# Mutating an antibody Fv against a nuclear transport factor 2 family protein

Target, a nuclear transport factor 2 family protein from Aliidiomarina: MRKVLGTLFFVIAISSHAYADTPDSAGAKAAVDHFLYGASINDAQIHGAFWADDLTYTSSRGTRFGRAELMSGMQGTTPIAEDQVTTWFSAEDVELKTYGETVIVNFTLISKNTDGDVIGRHYNSGVLVFRDNRWQAVNWNATAAAN

Starting Fv, with heavy (HC) and light (LC) chains each numbered sequentially: VH: QVQLQQSDAELVKPGASVKISCKASGYTSTNKYIHWAKQKPEQGLEWIGYIKLKTGSTKYNEKFKGKATLTADKSSSTAYMQLNSLTSEDSAVYFCKRSSFKHWGQGTTLTVSS VL: DIQMTQSPASLSVSVGETVTITCRASENIEDYLAWYQQKQGKSPQLLVYAASSLADGVPSRFSGSGSGTQYSLKINSLQSEDFGSYYCQHYLFLPLTFGGGTRLEIK

Predicted structure:
């Protein structure tokens, strides 16, 4: 399976873990930041915890699939030690629209090499719900930025 | 514009050491990584390791520990690779490069000959 | 360490032909794959990154594809300037490793 992340990210390691399980917009943002850190170090548990069982994912390559298909490409992977990571992911221009226990998130996904050069930009749009004491993505779309 | 300028080709005897340089220009090189690779004729490329110019921090491919030593002079934005106890197996072209896929030095040919 | 197996090792072809070079990784590299072209006596030049993203200035006759452990570089309607060596390289994590190369020669 091609990863949703045929793109590359940088992650700023911050204390986002402290907010990820709160049912507010700060908790939703913390969930996104933690997911991007997990993606950067190739941690399938962190990566997979972001996706809901009822996820619909629409990729930048025009394919549509659910959580099971998305996660099948990460079976048997192990996390990368941070000093061995070559590509880091981060979110810029984060916009959250809160509707009770549902959040619509939009951000620009930035991929950077270890020198800090931007090597990729993707617009991400998703829907998070607070369910089972955590924020989960139930709908996701990624599109390569034109500029 | 980033440019990486490597030192000239070397012809050396077995058992000697050599120090190859890679000078970065075009902007400040602080917080930047310089990677090194070896290319033998018809055997492709091998990654040797990197050095972070600002701190001198290094990481090596296990195959090259003891063979290669990476150092840097951040005031001149220059990275160095010393190769020790040279044998004919060390005859190759050596490249420096940035973490970017695009920025490679021109290569330094090392010939180890008796 | 992830091992990259590239084939064929050499290929003798004529201008105008279409060629495909393949690269197999010993484990899933998740599209963290680059392709380089190298002319004799020169440094490698990036053609493709992220398995399928064409580098700026690279002609559209080059394309990359594949996923998981199997990747390909395709050159449509080969031109005289395309002769040289080609290498794949994974960059999922350190150490970086390269395929053994493919020498593309004029028939």
């Amino acid at each position: 399976m091609r990863k949703v992340l045929g793109t590359l990210f940088f992650v700023i390691a911050i204390s986002s873990h402290a907010y990820a399980d709160t049912p507010d917009s700060a908790g939703a943002k913390a969930a996104v930041d933690h997911f991007l850190y997990g993606a950067s170090i190739n941690d399938a548990q962190i990566h997979g915890a972001f996706w809901a069982d009822d996820l619909t994912y629409t990729s930048s390559r025009g394919t549509r699939f659910g959580r099971a298909e998305l996660m099948s490409g990460m079976q048997g992977t192990t996390p990368i030690a941070e000093d061995q990571v070559t590509t880091w992911f981060s979110a810029e221009d984060v916009e959250l629209k809160t509707y009770g226990e549902t959040v619509i998130v939009n951000f620009t996904l930035i991929s950077k090499n270890t020198d800090g050069d931007v090597i990729g930009r993707h617009y991400n749009s998703g829907v998070l719900v607070f369910r089972d004491n955590r924020w989960q993505a139930v709908n996701w779309n990624a599109t390569a930025a034109a500029n | 514009q980033v440019q990486l300028q490597q030192s000239d080709a070397e012809l050396v005897k077995p058992g000697a050491s050599v120090k190859i340089s890679c000078k970065a220009s075009g902007y400040t090189s602080t917080n930047k990584y310089i990677h090194w690779a070896k290319q033998k004729p018809e055997q492709g490329l091998e990654w040797i390791g990197y050095i972070k110019l600002k701190t001198g921090s290094t990481k090596y491919n296990e195959k090259f520990k003891g063979k290669a030593t990476l150092t840097a002079d951040k005031s001149s934005s220059t990275a160095y690779m010393q190769l020790n106890s040279l044998t004919s197996e060390d005859s190759a072209v050596y490249f420096c490069k940035r973490s970017s896929f695009k920025h490679w030095g021109q290569g330094t040919t090392l010939t180890v000959s008796s | 360490d992830i091992q990259m197996t590239q084939s064929p090792a050499s290929l003798s072809v004529s201008v105008g032909e279409t060629v495909t070079i393949t690269c197999r990784a010993s484990e899933n590299i998740e599209d963290y794959l680059a392709w380089y072209q190298q002319k004799q006596g020169k440094s490698p030049q990036l053609l493709v990154y992220a398995a399928s993203s064409l580098a700026d200035g690279v002609p559209s006759r080059f394309s990359g594809s594949g996923s998981g452990t199997q990747y390909s570089l395709k050159i449509n309607s080969l031109q005289s300037e395309d002769f040289g060596s080609y290498y794949c390289q994974h960059y999922l994590f350190l150490p970086l490793t390269f395929g053994g190369g493919t020498r593309l020669e004029i028939k």

All structures and binding effects described here are model predictions, not experimental findings.

## LC CDR1, LC CDR3 and HC CDR1

The verdict on trial 1, LC Glu30Thr with LC Tyr32Arg, was greatly improved predicted binding. Tyr32 had only grazed target Phe89. Arg32 packed against it and hydrogen-bonded to target Asn42 and the backbone of Ala39 and Ser40, as suits a long side chain tipped with hydrogen-bond donors. Thr30 kept the glutamate's bond to target Asn42 and added packing. Both mutations were carried forward.

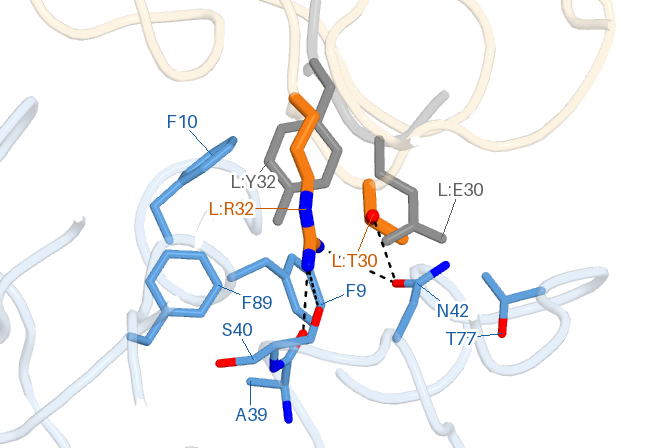
LC Glu30Thr and Tyr32Arg, with old side chains gray, new ones orange, and target residues including Ala39, Ser40, Asn42 and Phe89 blue. Dashes in these pictures mark polar contacts in a single prediction; only those that persist from model to model count as bonds in the text.

In trial 2, LC Leu92Asn with LC Leu94Tyr was predicted to perform worse than the best design so far. Leu92 had packed against target Asn42 and Ile80, which the polar asparagine only brushed. Tyr94 added target Gln84 to the leucine's contact with Thr86, but this apparently did not compensate.

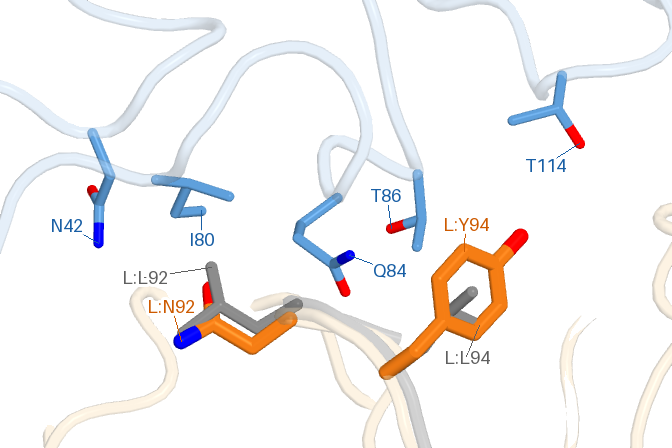
LC Leu92Asn and Leu94Tyr with target Asn42, Ile80, Gln84 and Thr86.

With HC Tyr33Glu and LC Thr30Asn in trial 3, the modelled Fv bound less readily. Glu33 traded the tyrosine's packing for a hydrogen bond to target Thr114 and put a negative charge near target Asp115. HC Ser99 lost contacts with both. Asn30 still hydrogen-bonded to target Asn42 but no longer packed against it, so either mutation could have been responsible.

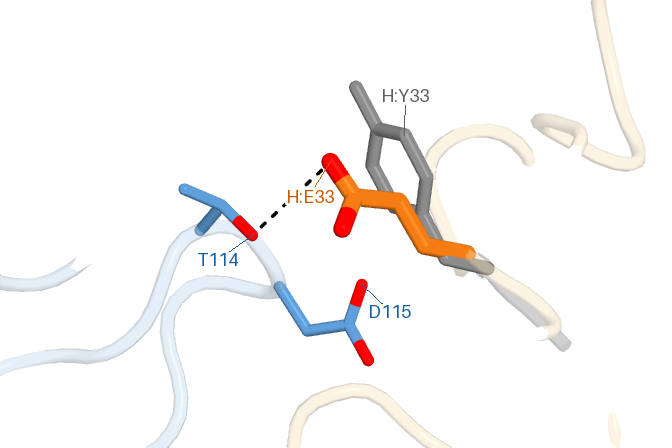
HC Tyr33Glu with target Thr114 and Asp115.

## LC CDR1 and surrounding positions

Trial 4 paired LC Asp31Phe with LC Ala51Ile, and the verdict was reduced predicted binding. Phe31 packed on target Phe89, where the aspartate had lacked a steady partner, while Ile51 stayed as marginal to target Arg61 as the alanine. HC Ser99 lost a hydrogen bond to target Asp115, but the local contacts did not explain the decline.

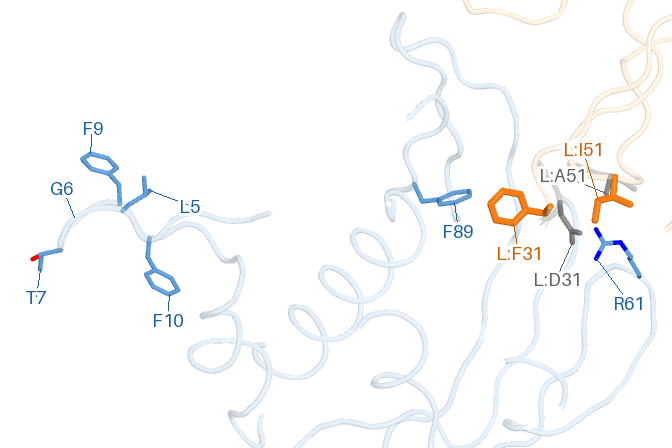
LC Asp31Phe and Ala51Ile with target Arg61 and Phe89.

The LC Thr30Ser and LC Ala51Glu variant of trial 5 performed far worse in the model than the best design so far. Glu51 formed a salt bridge with target Arg61. Ser30, lacking threonine's methyl group, kept the hydrogen bond to target Asn42 but lost the packing, and LC Arg32 lost its bond to that asparagine. The new charge pair may have been worth less than the disturbed contacts.

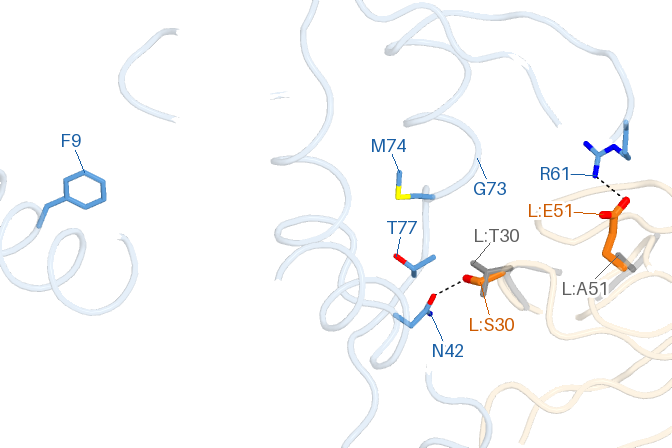
LC Thr30Ser and Ala51Glu with target Asn42 and Arg61.

Given LC Arg32Tyr and the framework mutation LC Tyr49Lys in trial 6, the Fv was expected to bind less readily. The restored Tyr32 packed on target Thr87 but made none of the arginine's hydrogen bonds. Lys49 kept contact with target Ile119 but lost Gly120, which the broader ring had covered. Both losses plausibly mattered.

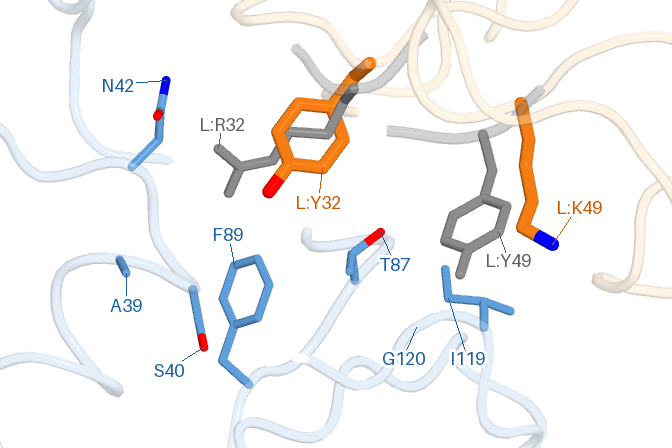
LC Arg32Tyr and Tyr49Lys with target Ala39, Ser40, Asn42, Thr87, Ile119 and Gly120.

For LC Asp31Ser with LC Leu92Ser, trial 7 returned a verdict of sharply reduced predicted binding. The complex could not be modelled with confidence, so the new contacts were unknown. Asp31 had held no steady contact, which made the loss of Leu92's packing on target Asn42 and Ile80 the likelier cause.

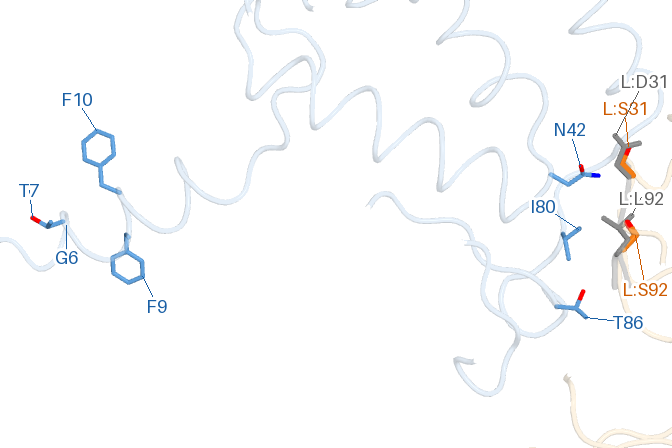
LC Asp31Ser and Leu92Ser with target Asn42, Ile80 and Thr86.

In trial 8, LC Asp31Leu with LC Arg32Val fared worse in the predictions than the best design so far. Leu31 reached target His122, and Val32 packed on target Thr87 and Phe89, but valine's side chain cannot donate hydrogen bonds. The Fv shifted on the target, and although LC Glu27 gained contacts, LC Asn28 lost its bonds to the backbone of target Gly73 and Gln75.

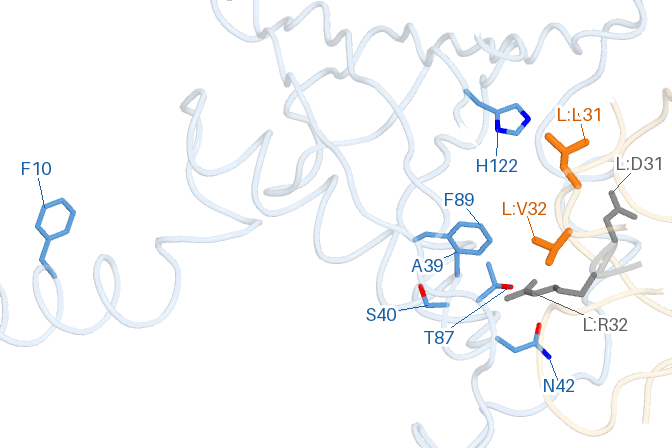
LC Asp31Leu and Arg32Val with target Thr87, Phe89 and His122.

Carrying LC Arg32Leu and LC Leu94Phe in trial 9, the modelled Fv bound far less readily. Phe94 gained packing and a backbone hydrogen bond with target Gln84. Leu32, however, packed only on target Thr87, and both the arginine's hydrogen bonds and LC Thr30's bond to target Asn42 disappeared. Nonpolar bulk again seemed a poor substitute for arginine.

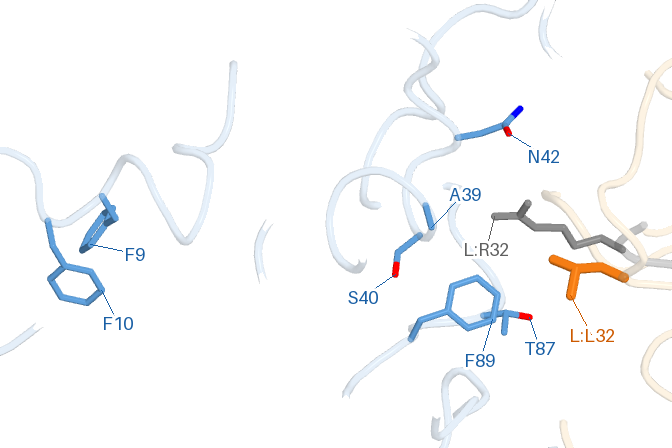
LC Arg32Leu with target Ala39, Ser40, Asn42, Thr87 and Phe89.

## Around LC positions 53 and 94

The verdict on trial 10, LC Ser53Phe with LC Leu94Tyr, was improved predicted binding. In CDR2, the serine's hydrogen bond to target His122 gave way to a ring packed against target Ser60, His122 and Ala144. Tyr94 again covered target Gln84 and Thr86. The wider packing apparently outweighed lost HC contacts with target Asp115 and Asp117, and both mutations were kept.

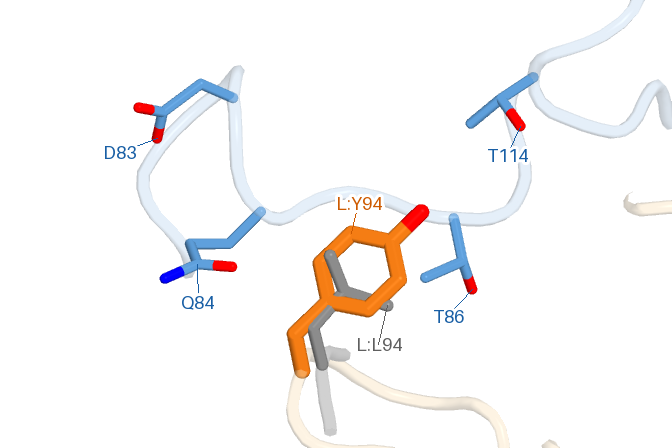
LC Leu94Tyr with target Gln84 and Thr86.

In trial 11, HC Tyr33Glu with LC Tyr94Trp was predicted to outperform the best design so far. Trp94 kept the packing on target Gln84 and Thr86 and added a backbone hydrogen bond to Gln84. Glu33 hydrogen-bonded to target Thr114 and, unlike in trial 3, retained the packing on Thr114 and Asp115, despite the like charge. HC Lys32 regained a salt bridge with target Asp117. Both mutations went forward, though their separate effects were unknown.

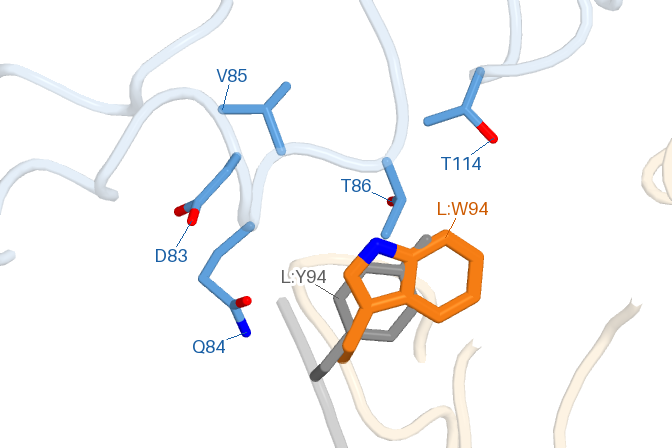
LC Tyr94Trp with target Gln84 and Thr86.

With LC Thr30Val and LC Phe53His in trial 12, the Fv was expected to bind much less readily. Valine has threonine's shape without the hydroxyl, and the hydrogen bond to target Asn42 vanished. The smaller, more polar His53 lost the packing on target His122 and only skimmed Ala144. Each mutation removed a contact, so both may have contributed.

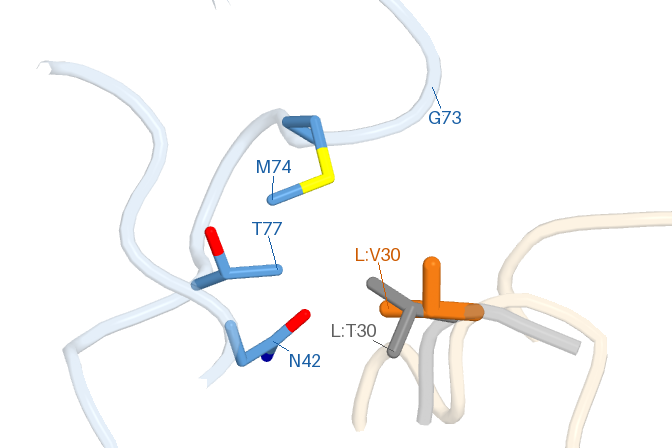
LC Thr30Val with target Asn42, Gly73, Met74 and Thr77.

## HC CDR3 and the LC loops

For HC Arg98Tyr with HC Phe101Trp in trial 13, the verdict was essentially unchanged predicted binding, and neither was kept. Tyr98 gave up the arginine's salt bridge with target Asp117 and found no steady replacement, while Trp101 packed on target Ile119 as the phenylalanine had. The salt bridge thus looked dispensable.

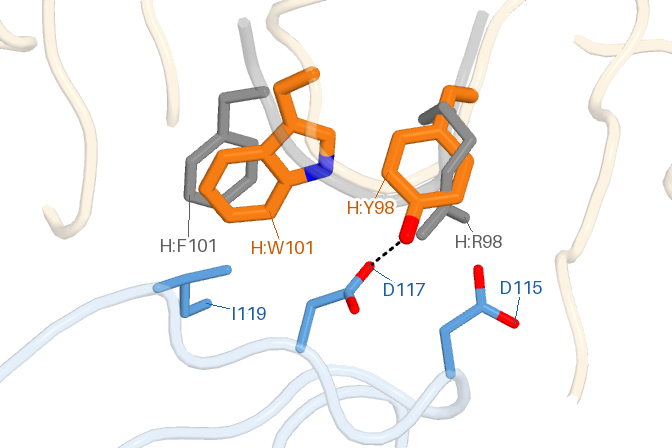
HC Arg98Tyr and Phe101Trp with target Asp115, Asp117 and Ile119.

The HC Ser99Tyr and LC Arg32Ser variant of trial 14 did far worse in the model than the best design so far. Tyr99 swapped a hydrogen bond to target Asn113 for packing there, and also bonded to and packed on target Thr86. The short Ser32 lost the arginine's hold on target Ala39 and Phe89, which probably outweighed those gains.

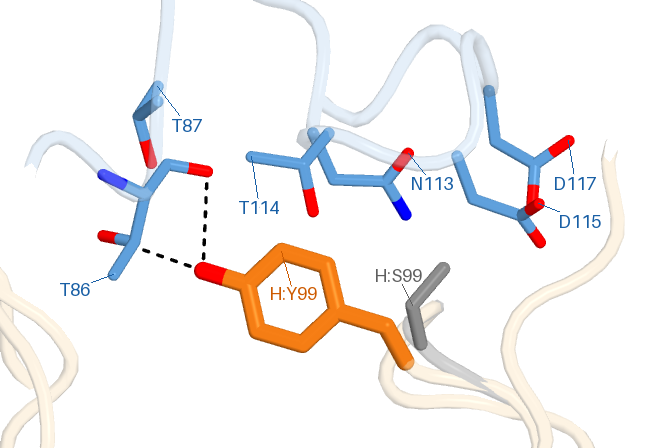
HC Ser99Tyr with target Thr86 and Asn113.

Given HC Arg98Trp and LC Ser52Val in trial 15, the modelled Fv bound about as before, and the pair was set aside. Trp98 made no steady contact, so the salt bridge with target Asp117 was again lost at no evident cost. Val52 packed on target Arg61 as the serine had, and LC Gly66 gained a backbone hydrogen bond to that arginine.

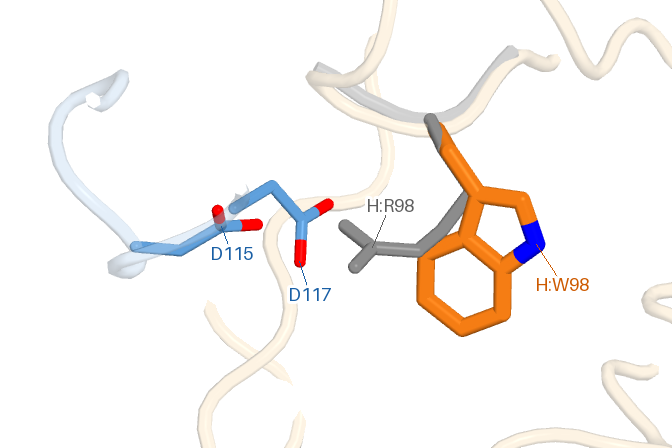
HC Arg98Trp with target Asp115 and Asp117.

The verdict on trial 16, LC Thr30Asp with LC Ser52Val, was greatly reduced predicted binding. Val52 again packed on target Arg61. Asp30 lost the hydrogen bond to target Asn42, and LC Asn28 let go of target Gln75 and Thr77. Since Val52 had been tolerated in trial 15, the aspartate was the likelier cause.

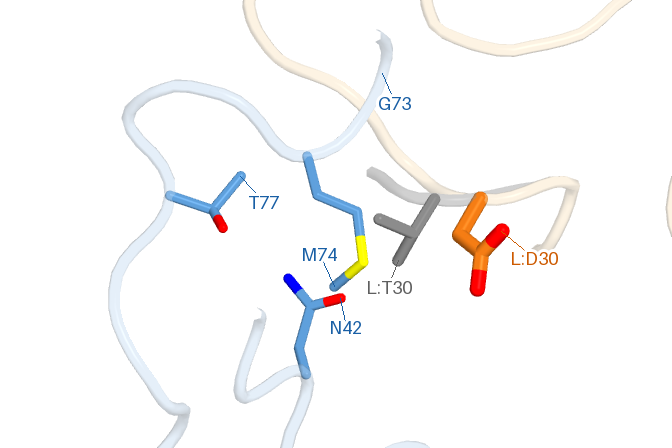
LC Thr30Asp with target Asn42, Gly73, Met74 and Thr77.

## The interface as a whole

The best design overall came from trial 11 and carried HC Tyr33Glu with LC Glu30Thr, Tyr32Arg, Ser53Phe and Leu94Trp. It was predicted to bind far better than the starting Fv, through a confidently modelled interface.

Its sequence: VH: QVQLQQSDAELVKPGASVKISCKASGYTSTNKEIHWAKQKPEQGLEWIGYIKLKTGSTKYNEKFKGKATLTADKSSSTAYMQLNSLTSEDSAVYFCKRSSFKHWGQGTTLTVSS VL: DIQMTQSPASLSVSVGETVTITCRASENITDRLAWYQQKQGKSPQLLVYAASFLADGVPSRFSGSGSGTQYSLKINSLQSEDFGSYYCQHYLFWPLTFGGGTRLEIK

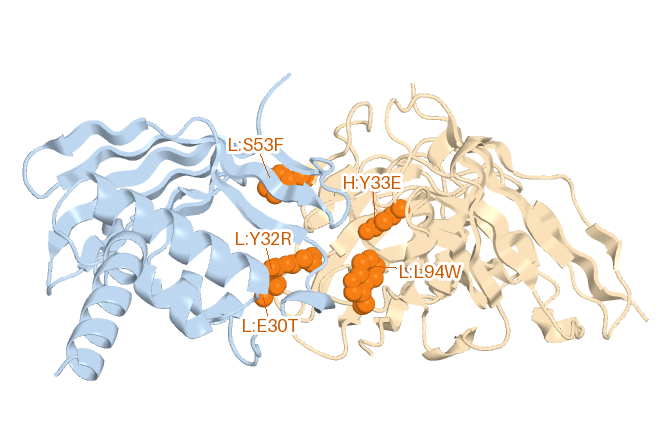
The whole final complex, with the target pale blue, the Fv pale orange and side chains that differ from the start as orange spheres.

Because mutations came in pairs, each position's role remained an inference. The predictions most consistently favored arginine at LC 32, able to reach the backbone of target Ala39 while packing on Phe89, and threonine at LC 30, hydrogen-bonded to target Asn42. They also favored hydrophobic or aromatic packing: leucine at LC 92 against target Ile80, phenylalanine at LC 53 against target His122 and Ala144, and tryptophan at LC 94 over target Gln84 and Thr86. On the HC, glutamate at 33 could be accommodated beside target Thr114 and Asp115, while position 98 tolerated aromatic replacements.

The predictions argued against replacing LC Arg32 or Thr30, even with a close chemical relative of threonine, and against small polar side chains at LC 92. New contacts elsewhere, even a salt bridge to target Arg61, did not make up for such changes.